Mutating a nanobody against a DUF4304 protein

The target is a DUF4304 domain-containing protein from Streptosporangiaceae.

Target sequence: MGDDDFGHLKRLVSELGSMGLHARLVRNQSGRPYVRVINPKATSLSEHVMCRSEDYYWWSWGEPMHTTQDPAGAATKVARVLAAVGE

Starting nanobody: QVQLQESGGGLVQAGGSLRLSCAASGTISSINYMGWYRQAPGKERELVAGISSSGFTNYADSVKSRFTISRDNAKNTVYLQMNSLKPEDTAVYYCAAKVLGHAEPSYWGQGTQVTVSS

All structures and binding effects described here are computed, and none has been measured.

Round 1 mutates the nanobody with Y33R, H102R and A103P, and predicted affinity is far lower. Originally, binder Y33 rests against target W61, while H102 and A103 in CDR3 form backbone hydrogen bonds with target S46. The variant has no reliable bound structure, but proline lacks a backbone NH and could disrupt that pairing. The starting design stays.

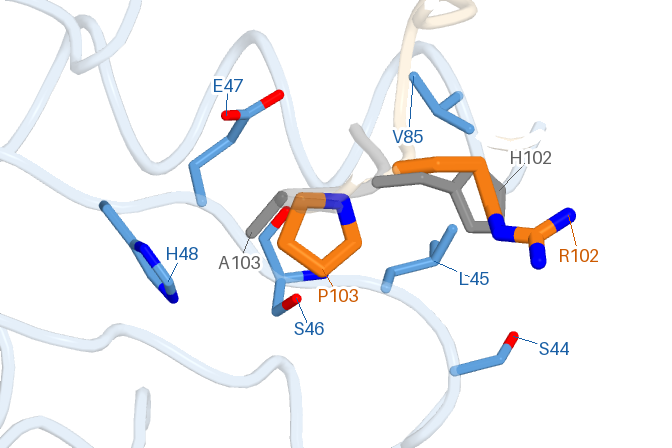
A103P and H102R overlaid on the earlier pose near target S44 to H48, with old side chains gray, new ones orange and target residues blue. Each close-up shows one of several predicted models, with close polar atoms joined by dashes; the discussion ignores those that don't recur across predictions.

Round 2 tries Y33V, S54R and E104S, which are predicted to strengthen binding greatly. Binder S54 only grazed target E63, whereas the longer, positive arginine forms a salt bridge with it. V33 keeps the contact with target W61, and S104 makes no lasting contact. Binder S52 and N58 now also meet W61, and F56 reaches target G62, so the smaller valine may let CDR2 settle closer. No mutation can be credited alone, and all three carry forward.

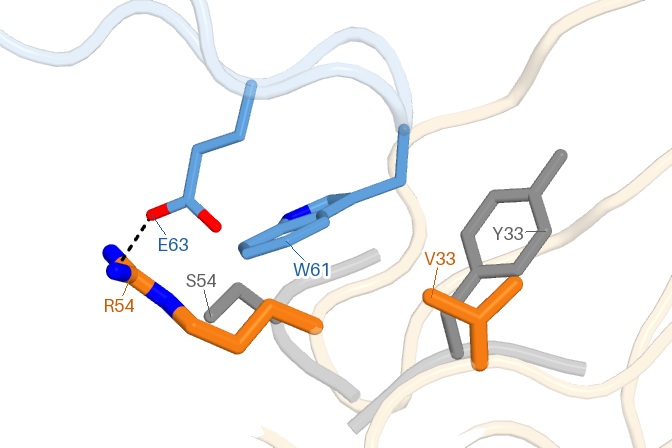
Y33V and S54R with target W61 and E63.

Round 3 introduces F56Y, T57I and G101T, and ranks far lower than the best design so far. Binder G101 had bonded through its backbone to target S46 and E47, and a branched threonine may not fit there. The variant's placement is uncertain, so this is an inference. The mutations are dropped.

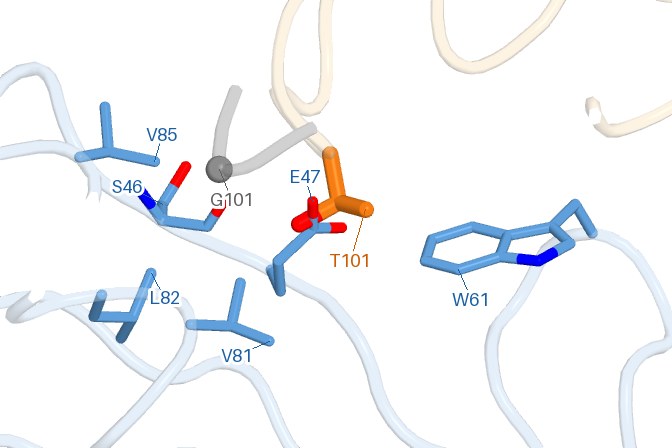
G101T overlaid on the earlier pose, near target S46, E47 and W61.

Round 4, with K98D, L100A and A103G, is computed to be strongly unfavorable. No dependable complex emerges, but the old contacts suggest reasons. Binder K98 formed a salt bridge with target E47, which aspartate should repel, and alanine would cover less of target W61 and V81 than L100 did.

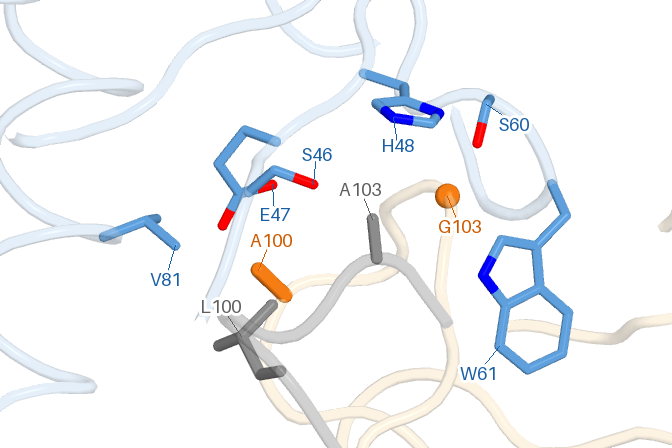
A103G and L100A with target S46, E47, H48, W61 and V81.

Round 5 combines R54K, G101N and A103E, and predicted affinity falls sharply. The binding mode is unresolved. Lysine keeps the charge that suits target E63, but the other mutations add bulk where CDR3 lies against the target strand, and A103E could put an acid beside target E47.

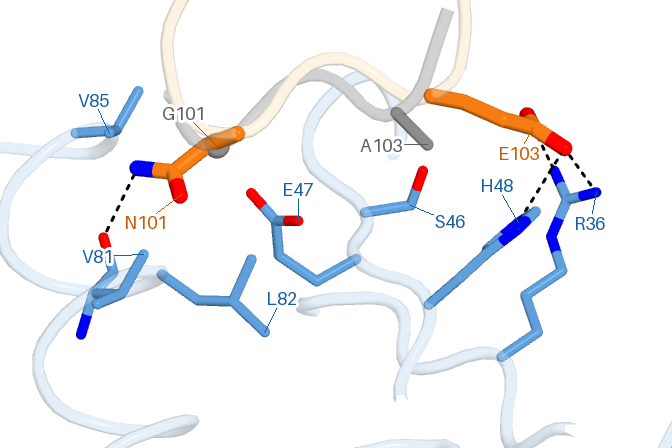
G101N and A103E with target R36, S46, E47 and H48.

Round 6 brings N32R, L100Y and A103P, and ranks far lower, without a trustworthy complex. Binder N32 and L100 both touched target W61, so larger replacements may crowd it. Proline again threatens the backbone pairing with target S46.

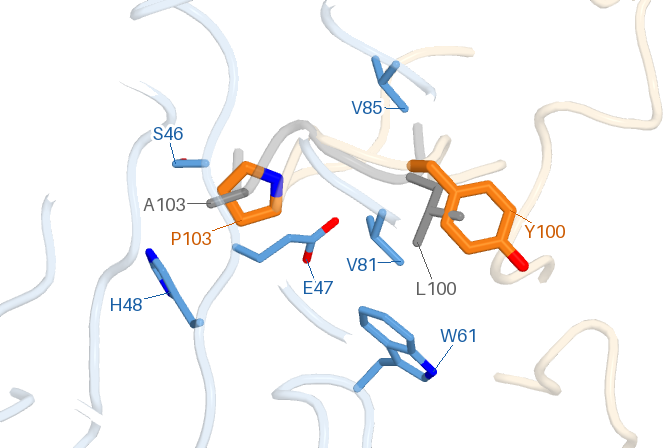
A103P and L100Y with target S46, H48, W61 and V81.

Round 7 tests N32H, V33R and R54D, which are predicted to weaken binding severely. The new contacts are unknown. Aspartate would turn the salt bridge with target E63 into a meeting of like charges, and arginine replaces a compact, nonpolar contact with target W61.

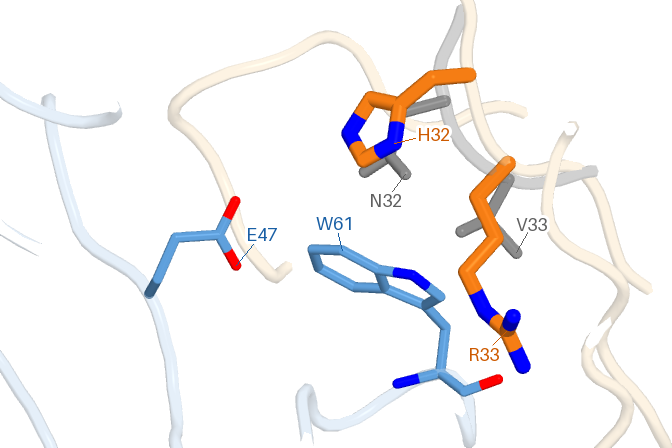
N32H and V33R superimposed on the earlier pose, with target E47 and W61.

In round 8, N32D, L100F and G101S give much lower predicted affinity and no clear placement. A rigid phenyl ring may fit against target W61 and V81 less well than leucine, and even serine may disturb the backbone bonds of binder G101.

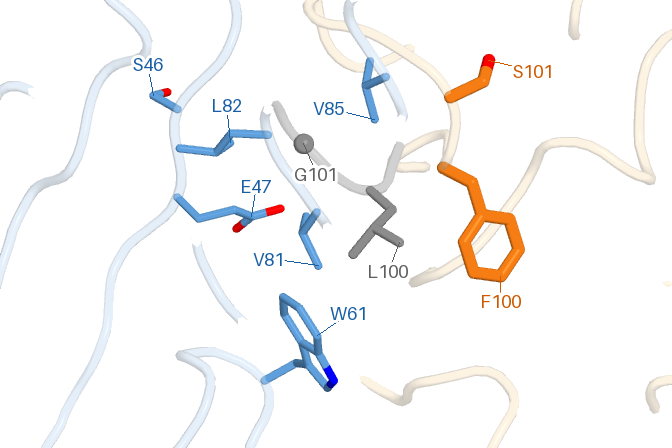
G101S and L100F overlaid on the earlier pose, near target S46, E47, W61 and V81.

Round 9 makes N32R, R54K and G101I, a set computed to be highly unfavorable. The model cannot settle on a complex. Glycine adopts backbone angles that isoleucine strongly resists, so losing the bonds from binder position 101 to target S46 and E47 is one plausible cause.

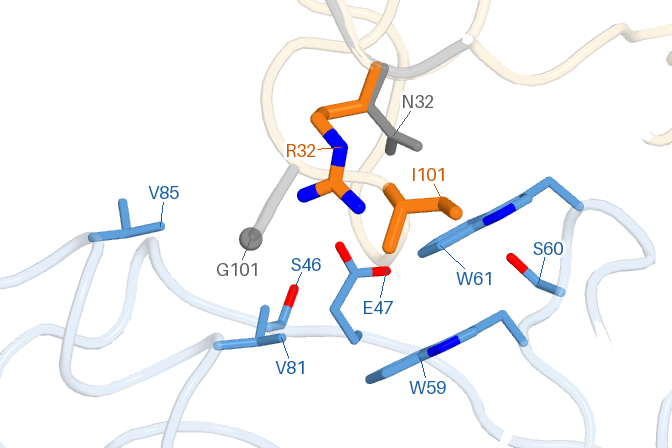
G101I and N32R placed on the earlier pose, with target S46, E47 and W61.

Round 10 tries N32H, V33R and S53T, and ranks far lower, with its geometry left uncertain. Binder S53 had no stable contact, while N32 and V33 both lay against target W61. Suspicion therefore falls on that pair, this time with binder R54 intact.

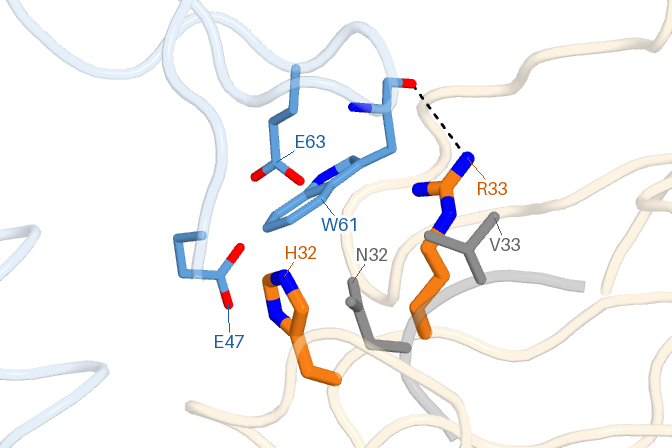
V33R and N32H with target E47, W61 and E63.

Round 11 introduces S53N, F56Y and V99R, and predicted affinity is higher. Binder Y56 lies along target G62, E63 and P64, just as phenylalanine did. N53 has no steady partner, R99 only brushes target E47 as valine did, and binder N32 loosens its contact with target W61. These contacts do not explain the gain, though arginine might help through longer-range attraction to E47. Tyrosine is evidently tolerated here, which points to T57I or G101T in round 3. This variant becomes the best design so far.

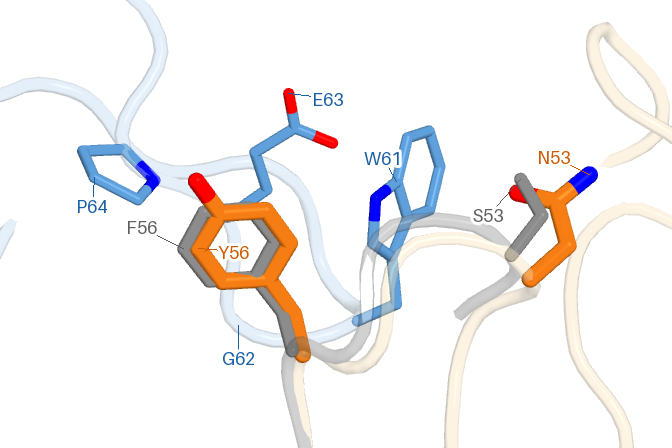
F56Y and S53N with target W61, G62, E63 and P64.

Round 12 adds R54H, N58I and H102K to that design, and is predicted to weaken binding greatly. Binder H54, shorter than arginine and mostly neutral, loses the salt bridge and hardly reaches target E63. I58 still meets target W61. K102 keeps the contact with target L45 and the backbone bond to S46, and hydrogen bonds to S44 without nestling against it. The lost salt bridge is the likeliest cause, though it is not isolated. The round 11 design stays.

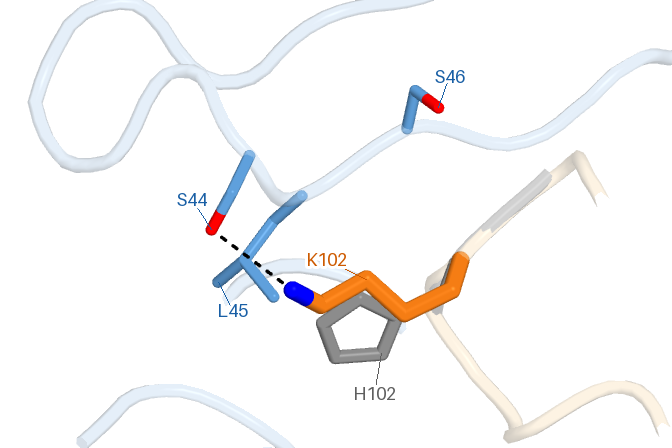
H102K with target S44, L45 and S46.

Round 13, with S52R, N58L and R99Y, ranks far lower and cannot be placed reliably. Binder S52 and N58 both bordered target W61, and there may be no room for arginine where serine sat.

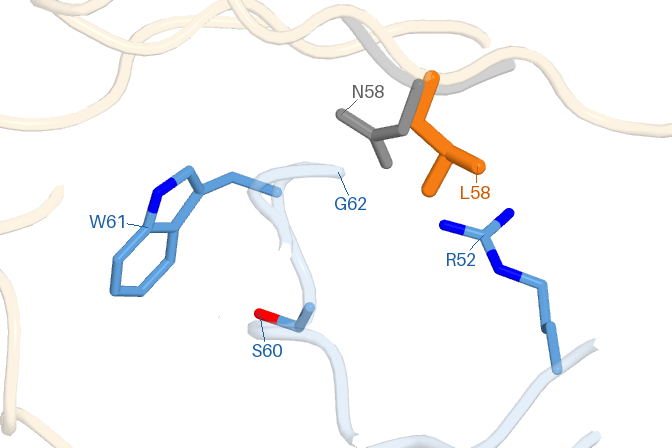
N58L overlaid on the earlier pose, near target R52, S60, W61 and G62.

Round 14 tests N32T, N58D and R99G, and predicted affinity is much lower, with no convincing complex. Of these binder positions, only N58 had a substantial contact, with target W61. Gaining an acid and losing an arginine may also suit a site containing target E47 and E63 poorly.

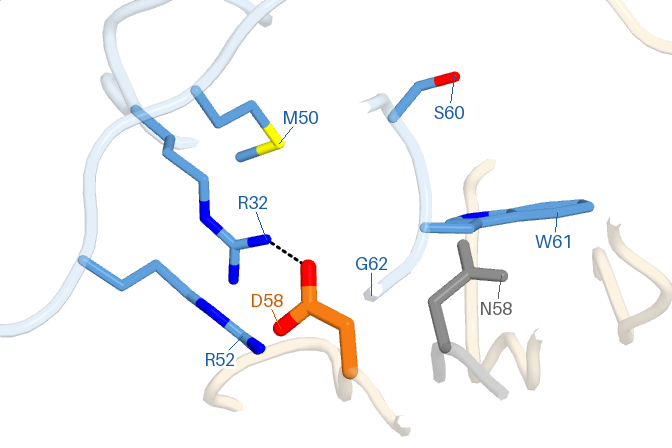
N58D with target R32, R52, W61 and G62.

In round 15, R54K, G101Y and H102Y are computed to be strongly unfavorable. The variant's contacts cannot be read, but binder G101 and H102 both paired with the backbone of target S46, and adjacent tyrosines may prevent so close an approach.

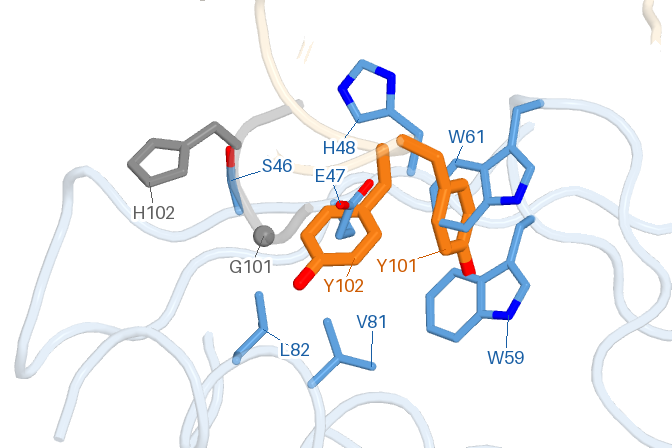
H102Y and G101Y superimposed on the earlier pose, with target S46, E47, H48 and W61.

Round 16 combines V33M, G101Y and A103N, and ranks far lower, with no well-defined binding mode. Each mutation enlarges a small binder residue touching target W61 or the S46 to H48 strand, so crowding is a reasonable guess.

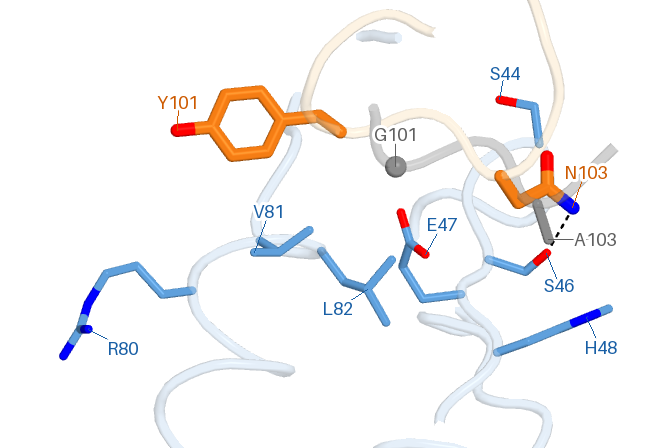
A103N and G101Y with target S46, E47, H48 and V81.

Round 17 makes V33S, S52F and K98Y, which are predicted to weaken binding sharply. The complex is again uncertain. All three original binder residues touched target W61, and tyrosine cannot replace lysine's salt bridge with target E47.

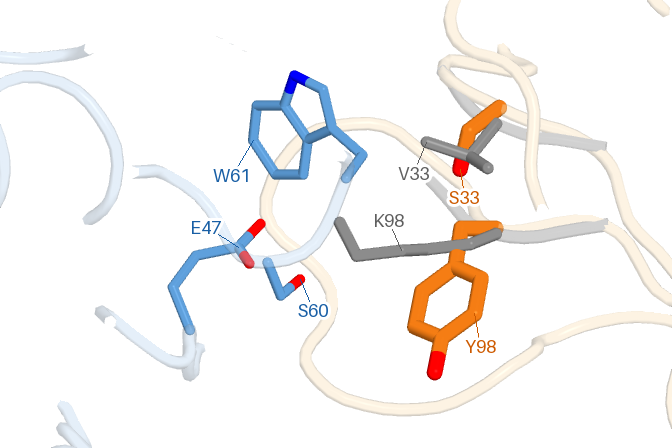
K98Y and V33S overlaid on the earlier pose, with target E47, S60 and W61.

Round 18 tries Y56N, G101A and A103V, and predicted affinity is far lower, without a dependable structure. Asparagine removes the ring that covered target G62 to P64, and even modest additions at binder positions 101 and 103 may hinder pairing with target S46.

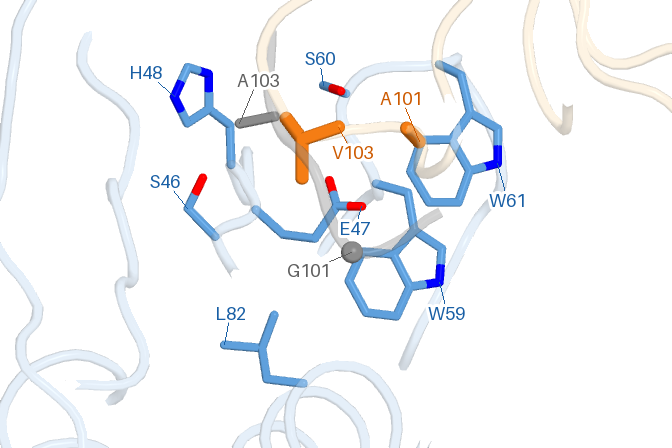
A103V and G101A placed on the earlier pose, near target S46, E47 and H48.

The best design overall is the one from round 11, carrying Y33V, S53N, S54R, F56Y, V99R and E104S. It ranks far higher than the start, and its interface is predicted with moderate confidence.

Final sequence: QVQLQESGGGLVQAGGSLRLSCAASGTISSINVMGWYRQAPGKERELVAGISNRGYTNYADSVKSRFTISRDNAKNTVYLQMNSLKPEDTAVYYCAAKRLGHASPSYWGQGTQVTVSS

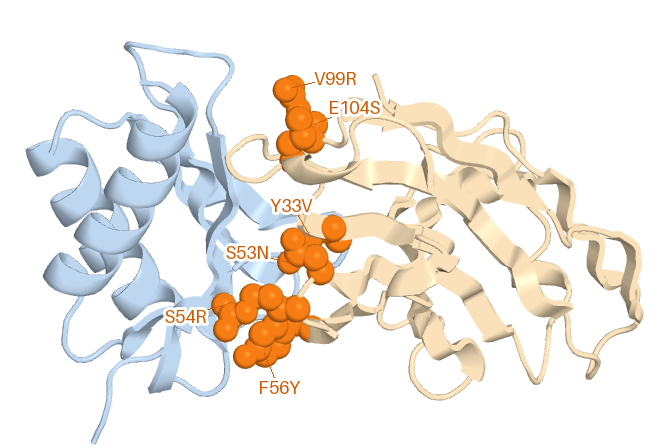
The final complex, with the target pale blue, the binder pale orange and side chains that differ from the start as orange spheres.

The predictions favor a binder whose CDR3 backbone, at positions 101 to 103, pairs with target S46. That means glycine at 101, histidine at 102 against target S44 and L45, and a small alanine at 103. They also favor surrounding target W61 with a compact, nonpolar V33, modestly sized S52 and N58, and the aliphatic chains of K98 and L100, the last also reaching target V81.

Around that core, the favored design has positive side chains facing the target's acids, K98 for E47 and R54 for E63, and an aromatic ring at binder position 56 over target G62 to P64. Binder framework residue D61 also forms a salt bridge with target R32 in the final model.

The predictions argue against replacing binder G101 or A103, removing the positive charge at 54 or 98, and adding bulk around target W61. Every round changes three residues at once, so these are patterns across variants, and any one substitution might be tolerated alone.